The target is the nucleoid-associated protein EIO64_14425, from the Terrabacteria group.

Target sequence: MGYSARRGFTNGSMKMTGAQRQAEMQARIQQMQEQVNAAQEAVEAQEFTASVGGGVVEAKVNGKKEVLAVTIKPEAVDPEDVEMLQDLVVSAVNEALRQAGEAMDKSIEQATGGLDLGAFGL

Starting nanobody, numbered sequentially along the chain: QVQLQESGGGLVQAGGSLRLSCAASGTISKILLEGWYRQAPGKERELVAGIGLLGRTAYADSVKSRFTISRDNAKNTVYLQMNSLKPEDTAVYYCAALALGLGISLYWGQGTQVTVSS

This is the structural model for those sequences.
Amino acid sequence: MGYSARRGFTNGSMKMTGAQRQAEMQARIQQMQEQVNAAQEAVEAQEFTASVGGGVVEAKVNGKKEVLAVTIKPEAVDPEDVEMLQDLVVSAVNEALRQAGEAMDKSIEQATGGLDLGAFGL
Amino acid sequence: QVQLQESGGGLVQAGGSLRLSCAASGTISKILLEGWYRQAPGKERELVAGIGLLGRTAYADSVKSRFTISRDNAKNTVYLQMNSLKPEDTAVYYCAALALGLGISLYWGQGTQVTVSS
């Protein structure tokens, strides 16, 4: 685990040492961490809304995946079919959570530079 | 902590095929980037193929059209399908993953030998 920093030179050009290569990789990871942290915070502040049943049930969540509200119109309420209402609520909440997750993944991928494997430091 | 285990290496004749697997285990929250790298004797380690968080792929020019990277999220496993193998593909193949937990960390597998004979 211990590395000693050492600078190497060859034939009038500078060849990076193993320690220099590892330091550059760690710096790239740290930069990526800062960008990912910022991206996560931005999405966590957003709200996501989904409606099902033609709009009779609506769910709102935030990017932290907390459910903020569920709105149910009276026409969705049938006392003789509670399971239908339960299914509509579950569907609306799950779709809103899916949107939040998708937004988080997109934001994180943008913060990591998309698929730029050269920026991976390898 | 994430652990990466490669498998599927071996000896194959030129023109043949192999499929490498990279199984991830341990505490896995989110894999941002996964890649296959290779190192031939006397050469520097080079990127072969990678797959991103949203499933986008990229390949080194030397393997484009012959190799395909894919991922099975249910199994936490990434595959490298290697077709039309050439002696120049002989190397130790390493899986690497950039994972997000409390912070971003880079993990490497131990490597699997691929030998392509004439």

All structures and outcomes here come from computer prediction, not measurement, and real binding may differ.

What does Leu100Asn do to the starting design, our first reference? The binder's Leu100, in CDR3, rests against the target's Val36.

Result: The mutation is expected to hurt. Asn100 only grazes the target's Gln33, Val36 and Gln40, and its polar amide is probably a poor partner for valine.

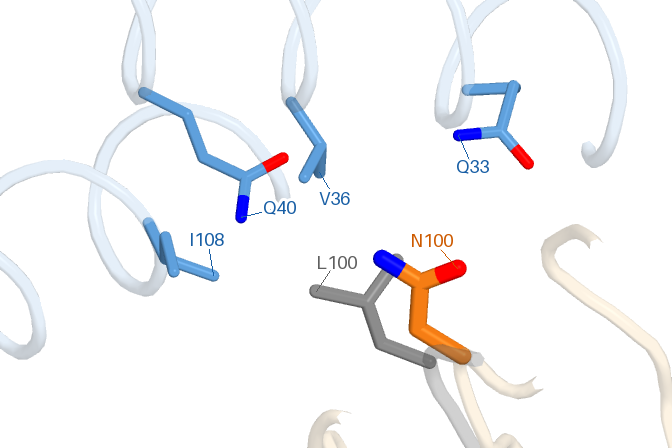
Leu100Asn near the target's Gln33, Val36 and Gln40, with the old side chain gray, the new one orange and target residues blue. Here and below, any dashes link polar atoms that lie close in one sampled model; the description keeps to bonds found in a majority of the models.

How does Leu32Phe fare in CDR1, where the leucine lightly touches the target's Ile108 and Thr112?

Result: This is a much poorer predicted binder, with no reliable placement on the target. The rigid ring may not fit here.

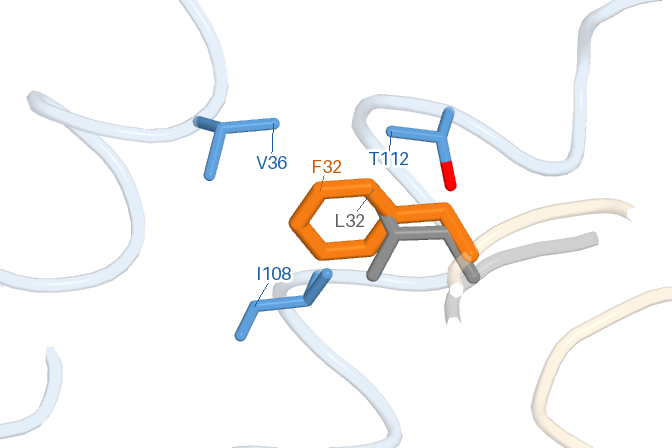
Leu32Phe beside the target's Val36, Ile108 and Thr112.

What about Leu32Phe+Leu53Glu? The added mutation replaces a CDR2 leucine that lies against the target's Asp105 and Ile108.

Result: Predicted binding again falls sharply, and the pose is uncertain. Glutamate could repel Asp105, but Leu32Phe is damaging enough alone to obscure its effect.

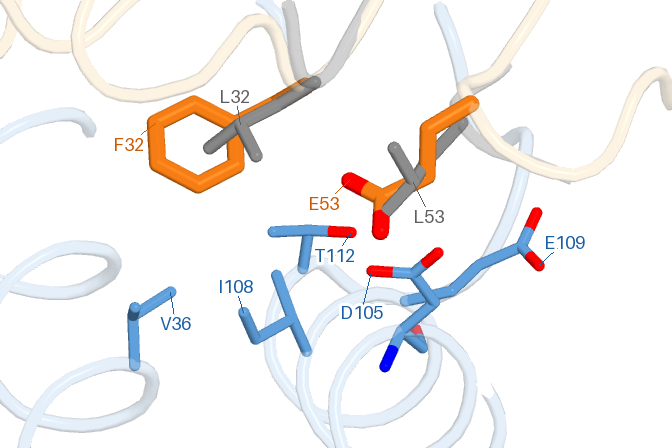
Leu32Phe+Leu53Glu, laid onto the reference pose, with the target's Asp105, Ile108, Glu109 and Thr112.

What happens with Gly50Ala+Ile104Phe? Gly50 in CDR2 brushes the target's Leu117. Ile104 in CDR3 nestles among the target's Ile29, Met32, Gln33 and Val36, with a backbone hydrogen bond to Gln33.

Result: The pair is expected to hurt. Phe104 keeps those contacts, Ala50 skims the target's Leu115, and the binder's Tyr37 gains a hydrogen bond to the backbone of the target's Phe120. However, the binder's Leu100 leaves Val36, suggesting that the added bulk disturbs the fit.

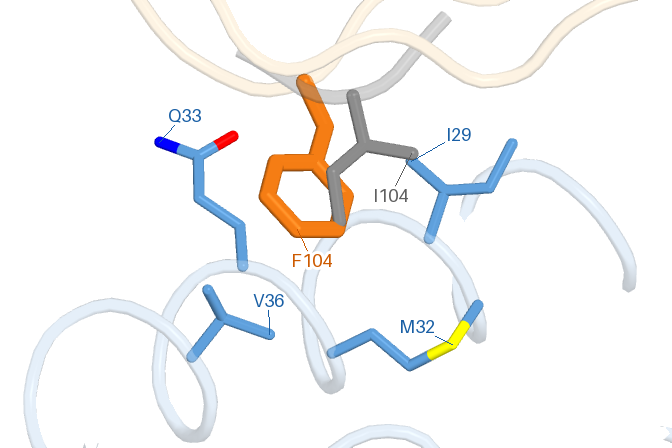
Ile104Phe among the target's Ile29, Met32, Gln33 and Val36.

How does CDR3 respond to Leu100Phe+Leu106Ile? Leu100 meets the target's Val36, and Leu106 its Met25 and Phe120.

Result: The variant is a far poorer predicted binder and has no dependable pose. Both side chains remain hydrophobic, so shape may be the problem at either site.

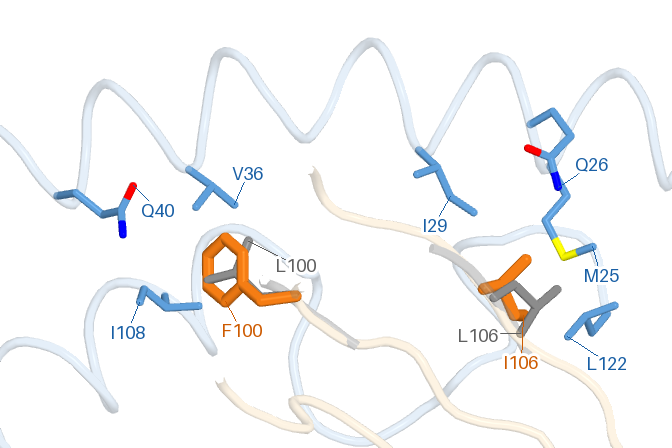
Leu100Phe+Leu106Ile with the target's Met25, Ile29, Val36 and Gln40.

What does Leu53Ser+Arg56Lys do in CDR2? Leu53 covers the target's Asp105 and Ile108, while Arg56 leans on its Leu115.

Result: Together they are expected to hurt. Neither new residue holds a lasting contact, the pose shifts, and the binder's Lys30 loses its salt bridge to Asp105. The smaller side chains probably leave this edge less well supported.

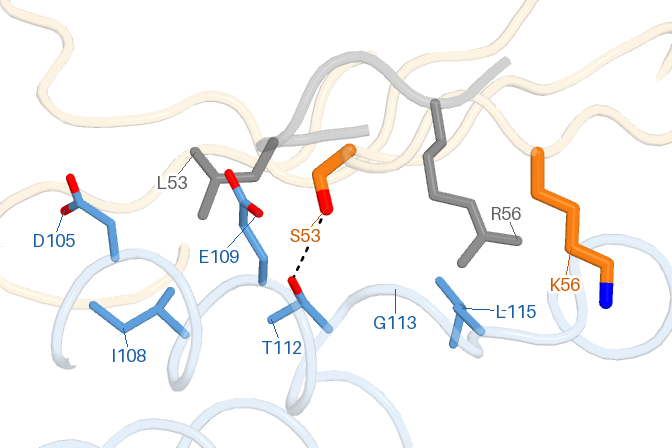
Leu53Ser+Arg56Lys near the target's Asp105, Ile108 and Leu115.

What comes of Leu53Glu+Thr57Asp+Leu98Tyr? Besides Leu53, this changes CDR2's Thr57, which grazes the target's Leu115, and CDR3's Leu98, which sits against the target's Ile29, Met32 and Phe120.

Result: The trio is expected to hurt badly, leaving no trustworthy pose. Extra negative charge near acidic target residues could be responsible, as could a large ring with a hydroxyl in a hydrophobic patch.

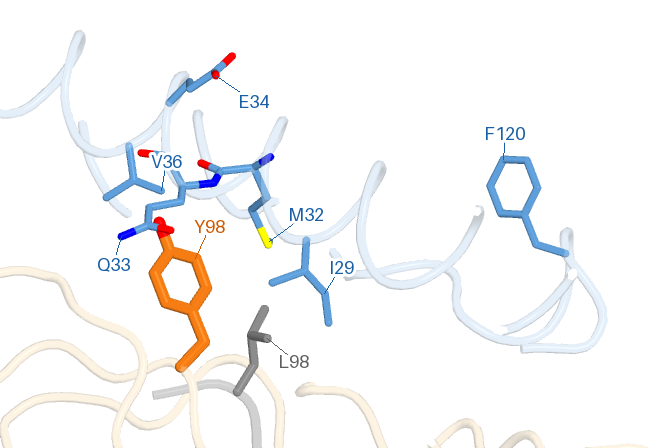
Leu98Tyr beside the target's Ile29, Met32 and Phe120.

What follows from Gly52Arg+Gly103Arg? Gly52 in CDR2 makes only glancing contact with the target's Leu115, as does Gly103 in CDR3 with its Gln33.

Result: This is a better predicted binder and becomes the reference. Arg52 lies along the target's Glu109 and forms a salt bridge with it, while hydrogen bonding to Thr112 and the backbones of Thr112 and Leu115. The binder's Tyr37 gains a hydrogen bond to the backbone of the target's Leu117, and Arg103 just brushes Gln33. The contacts suggest that position 52 fills a vacant polar site, though neither mutation is tested alone.

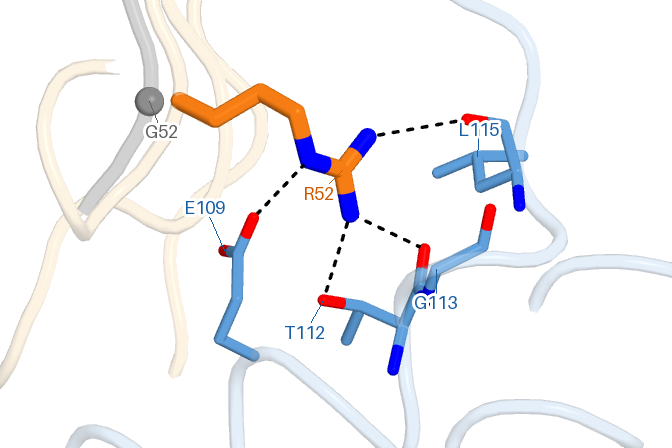
Gly52Arg with the target's Glu109, Thr112, Gly113 and Leu115.

Where does Leu53Tyr+Leu54Asn+Leu98Ile lead? In CDR2, Leu53 touches the target's Asp105 and Ile108, and Leu54 its Asp105, Lys106 and Glu109. Leu98 now meets the target's Ile29, Leu115 and Phe120.

Result: Predicted binding is much weaker, and the pose is unresolved. Reshaping several close-fitting residues at once may be too much, but none can be singled out.

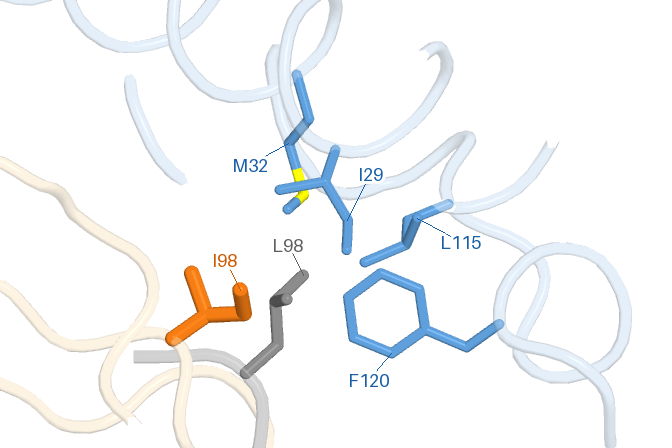
Leu98Ile among the target's Ile29, Met32, Leu115 and Phe120.

What is the effect of Ser29Phe+Leu33Met+Ala58Thr? Ser29 in CDR1 and Ala58 in CDR2 have no consistent partners, while CDR1's Leu33 lies against the target's Leu115, Leu117 and Phe120.

Result: The set is expected to help, and all three join the reference. Met33 keeps the same partners, Thr58 skims the target's Leu117, and Phe29 makes no stable contact. The binder's Lys30 slips off the target's Ile108. Flexible methionine may suit the hydrophobic patch, but the contacts do not clearly explain the gain.

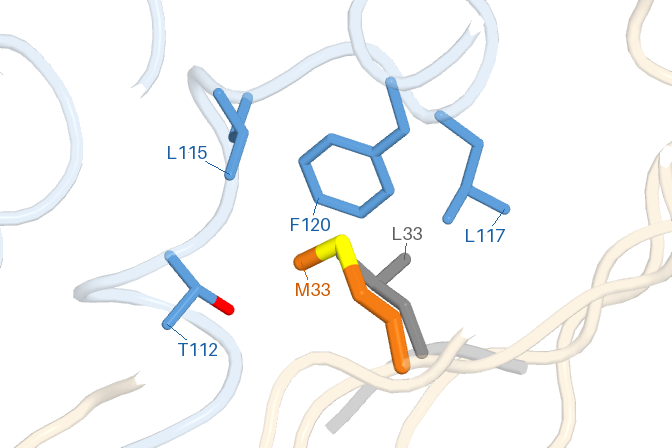
Leu33Met with the target's Thr112, Leu115, Leu117 and Phe120.

Does Leu54Ile matter, given that this binder leucine spans the target's Asp105, Lys106 and Glu109?

Result: Predicted binding is about the same, so Leu54 stays. Ile54 retains only Glu109, suggesting that the other contacts contribute little.

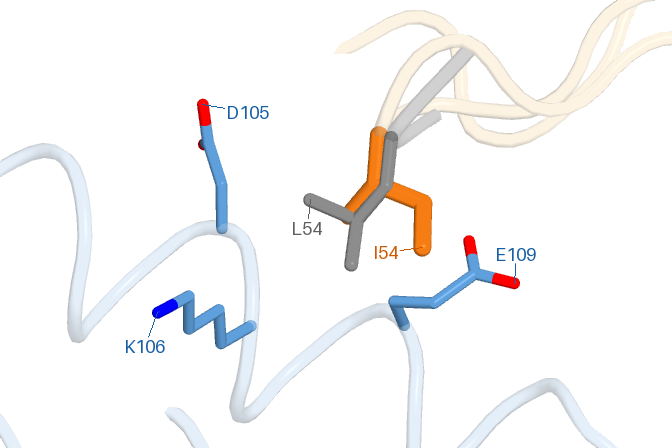
Leu54Ile beside the target's Asp105, Lys106 and Glu109.

How does Leu53Ile+Arg103His compare? Leu53 rests on the target's Asp105 and Ile108, and Arg103 is at the fringe of its Gln33.

Result: The variant is a poorer predicted binder. Ile53 adds the target's Glu109 to its contacts, but the binder's Arg52 no longer lies snugly against that residue. His103 still only grazes Gln33. Isoleucine may crowd its neighbor, although the histidine could also contribute.

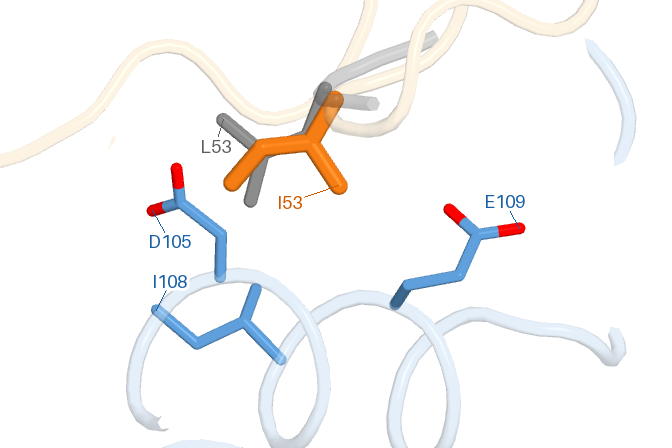
Leu53Ile near the target's Asp105, Ile108 and Glu109.

What about Arg103Tyr alone, at that same light contact with the target's Gln33?

Result: It is expected to make little difference, and the reference stands. Tyrosine touches Gln33 just as faintly, so positive charge seems unnecessary here.

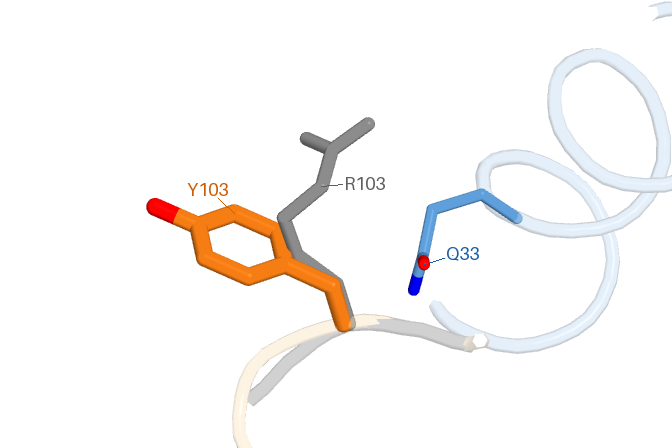
Arg103Tyr next to the target's Gln33.

What does Leu54Arg do, bringing a charge to the binder position facing the target's Asp105, Lys106 and Glu109?

Result: It is expected to hurt. Arg54 keeps those partners and adds a backbone hydrogen bond to Glu109, and the binder's Lys30 regains the target's Ile108. But the binder's Arg52 loses its salt bridge and close fit with Glu109, plus a hydrogen bond to the target's Thr112. The nearby arginines probably interfere with each other.

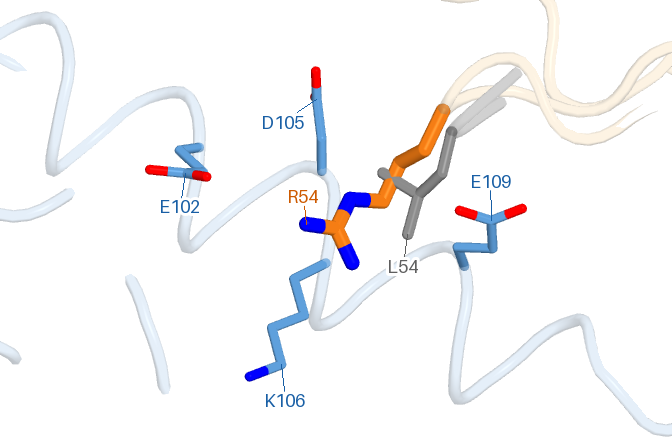
Leu54Arg with the target's Glu102, Asp105, Lys106 and Glu109.

How does Leu54His+Thr58Val+Leu102Ile turn out? Alongside the Leu54 site, it alters Thr58, which skims the target's Leu117, and CDR3's Leu102, which skims its Gln33.

Result: This is a far poorer predicted binder, with no credible pose. Leu54 has the most contact to lose, but the cause remains open.

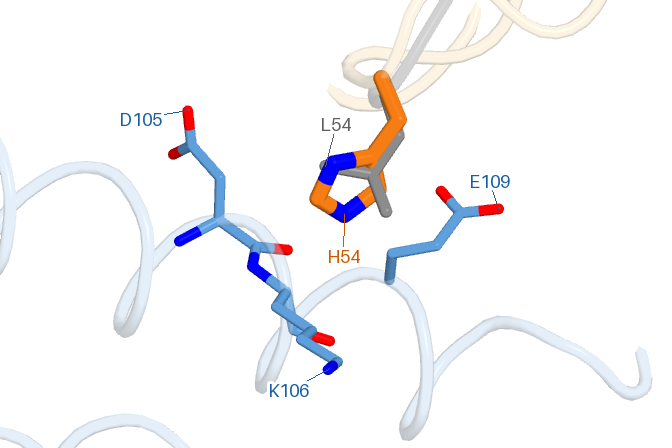
Leu54His, laid onto the reference pose, with the target's Asp105, Lys106 and Glu109.

What happens with Leu53Met+Leu54Phe+Ile104Arg? The leucines cover the target's helix around Asp105 and Glu109, while Ile104 sits among its Ile29, Met32, Gln33 and Val36.

Result: A large drop in binding is predicted, and the binder finds no convincing position. Burying arginine among hydrophobic residues is a plausible cause, though the CDR2 mutations may share the blame.

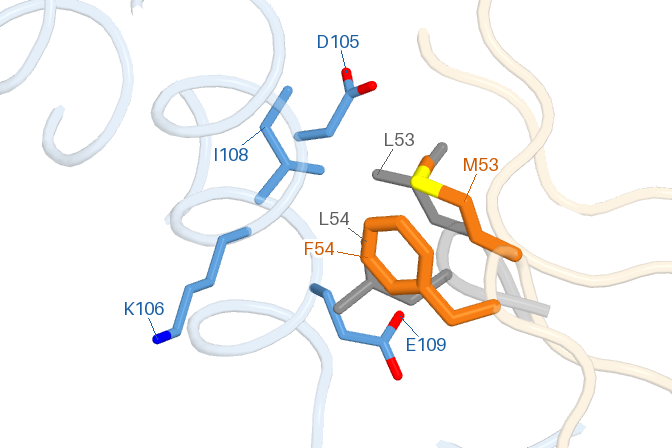
Leu53Met+Leu54Phe beside the target's Asp105, Lys106, Ile108 and Glu109.

What does Glu34Thr change in CDR1, where the glutamate has only slight contact with the target's Leu117?

Result: Predicted binding is essentially unchanged, and Glu34 stays. Threonine is equally peripheral, which probably explains the tolerance.

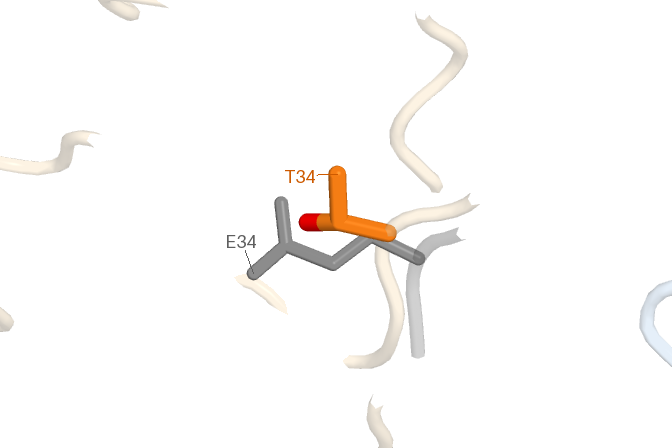
Glu34Thr, with no target residue close enough to be drawn.

How does Arg52Lys fare? The binder's arginine forms a salt bridge with the target's Glu109 and hydrogen bonds to its Thr112 and Leu115.

Result: The mutation is expected to help and enters the reference. Lys52 keeps the salt bridge and the bonds to Thr112 and Leu115's backbone, giving up the one to Thr112's backbone. It also settles against the target's Leu115 and Asp116. The binder's Met33 trades Leu115 for Thr112, while its Tyr37 gains contact with the target's Leu117 and a hydrogen bond to Gly121's backbone. The slimmer lysine may let the target's loop fit more closely.

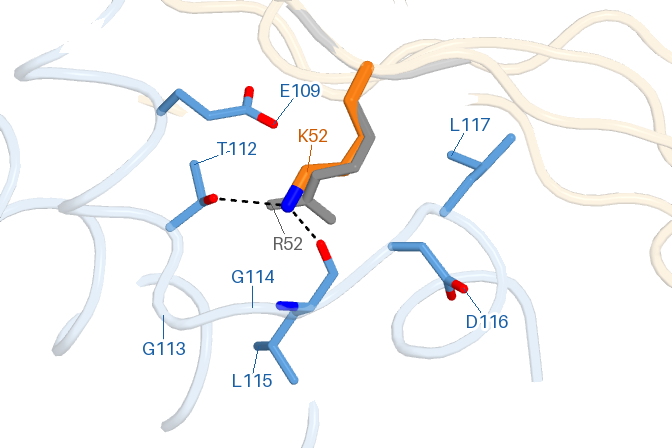
Arg52Lys with the target's Glu109, Thr112, Leu115 and Asp116.

What does Leu106Ile do by itself, where the binder's leucine meets the target's Met25 and Phe120?

Result: It yields a poorer predicted binder. Ile106 adds the target's Ile29, and the binder's Lys30, Met33 and Tyr37 pick up Ile108, Leu115 and Phe120, respectively. Yet Met33 loses the target's Asp116, and Tyr37 loses Leu117 and its bond to Gly121. Branching nearer the backbone may unsettle the target's loop.

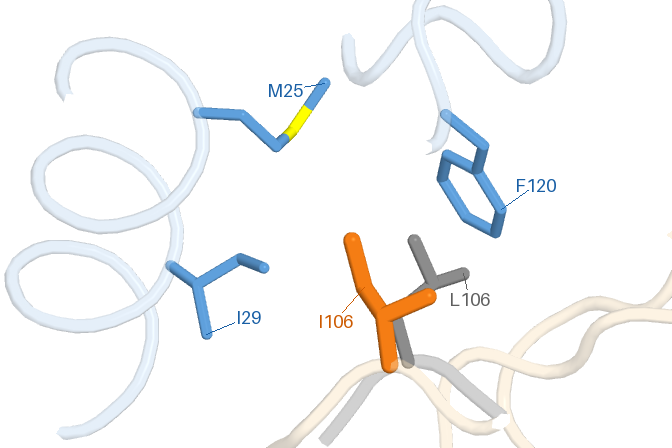
Leu106Ile among the target's Met25, Ile29 and Phe120.

The best design overall carries Ser29Phe+Leu33Met+Gly52Lys+Ala58Thr+Gly103Arg. It is a much better predicted binder than the start, with a confidently modelled interface in which its Phe29 now touches the target's Gln40 and its Thr58 hydrogen bonds to Asp116.

Final sequence: QVQLQESGGGLVQAGGSLRLSCAASGTIFKILMEGWYRQAPGKERELVAGIKLLGRTTYADSVKSRFTISRDNAKNTVYLQMNSLKPEDTAVYYCAALALGLRISLYWGQGTQVTVSS

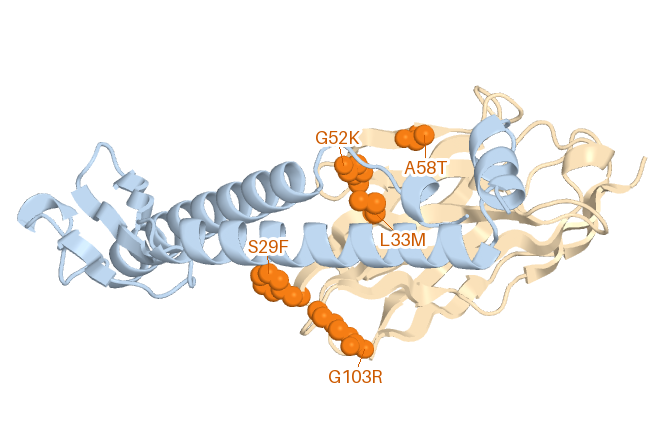
The final complex, with the target pale blue, the binder pale orange and side chains that differ from the start as orange spheres.

The predictions favor nonpolar side chains of the right shape against the target's helix from Met25 to Val36 and its Phe120: the binder's Leu98, Leu100, Ile104 and Leu106. Along the target's loop from Leu115 to Gly121, they favor the binder's Met33 and Leu47 for hydrophobic contact and Tyr37 for backbone hydrogen bonds.

At the target's acidic helix face, they favor well-placed positive charges, with the binder's Lys30 at Asp105 and Lys52 at Glu109. Beside these, binder position 53 does best as leucine and 54 as leucine or isoleucine, while 34 and 103 appear more forgiving. The changes to avoid are phenylalanine at binder position 32, asparagine at 100, isoleucine at 106 and an arginine at 54 that disrupts position 52.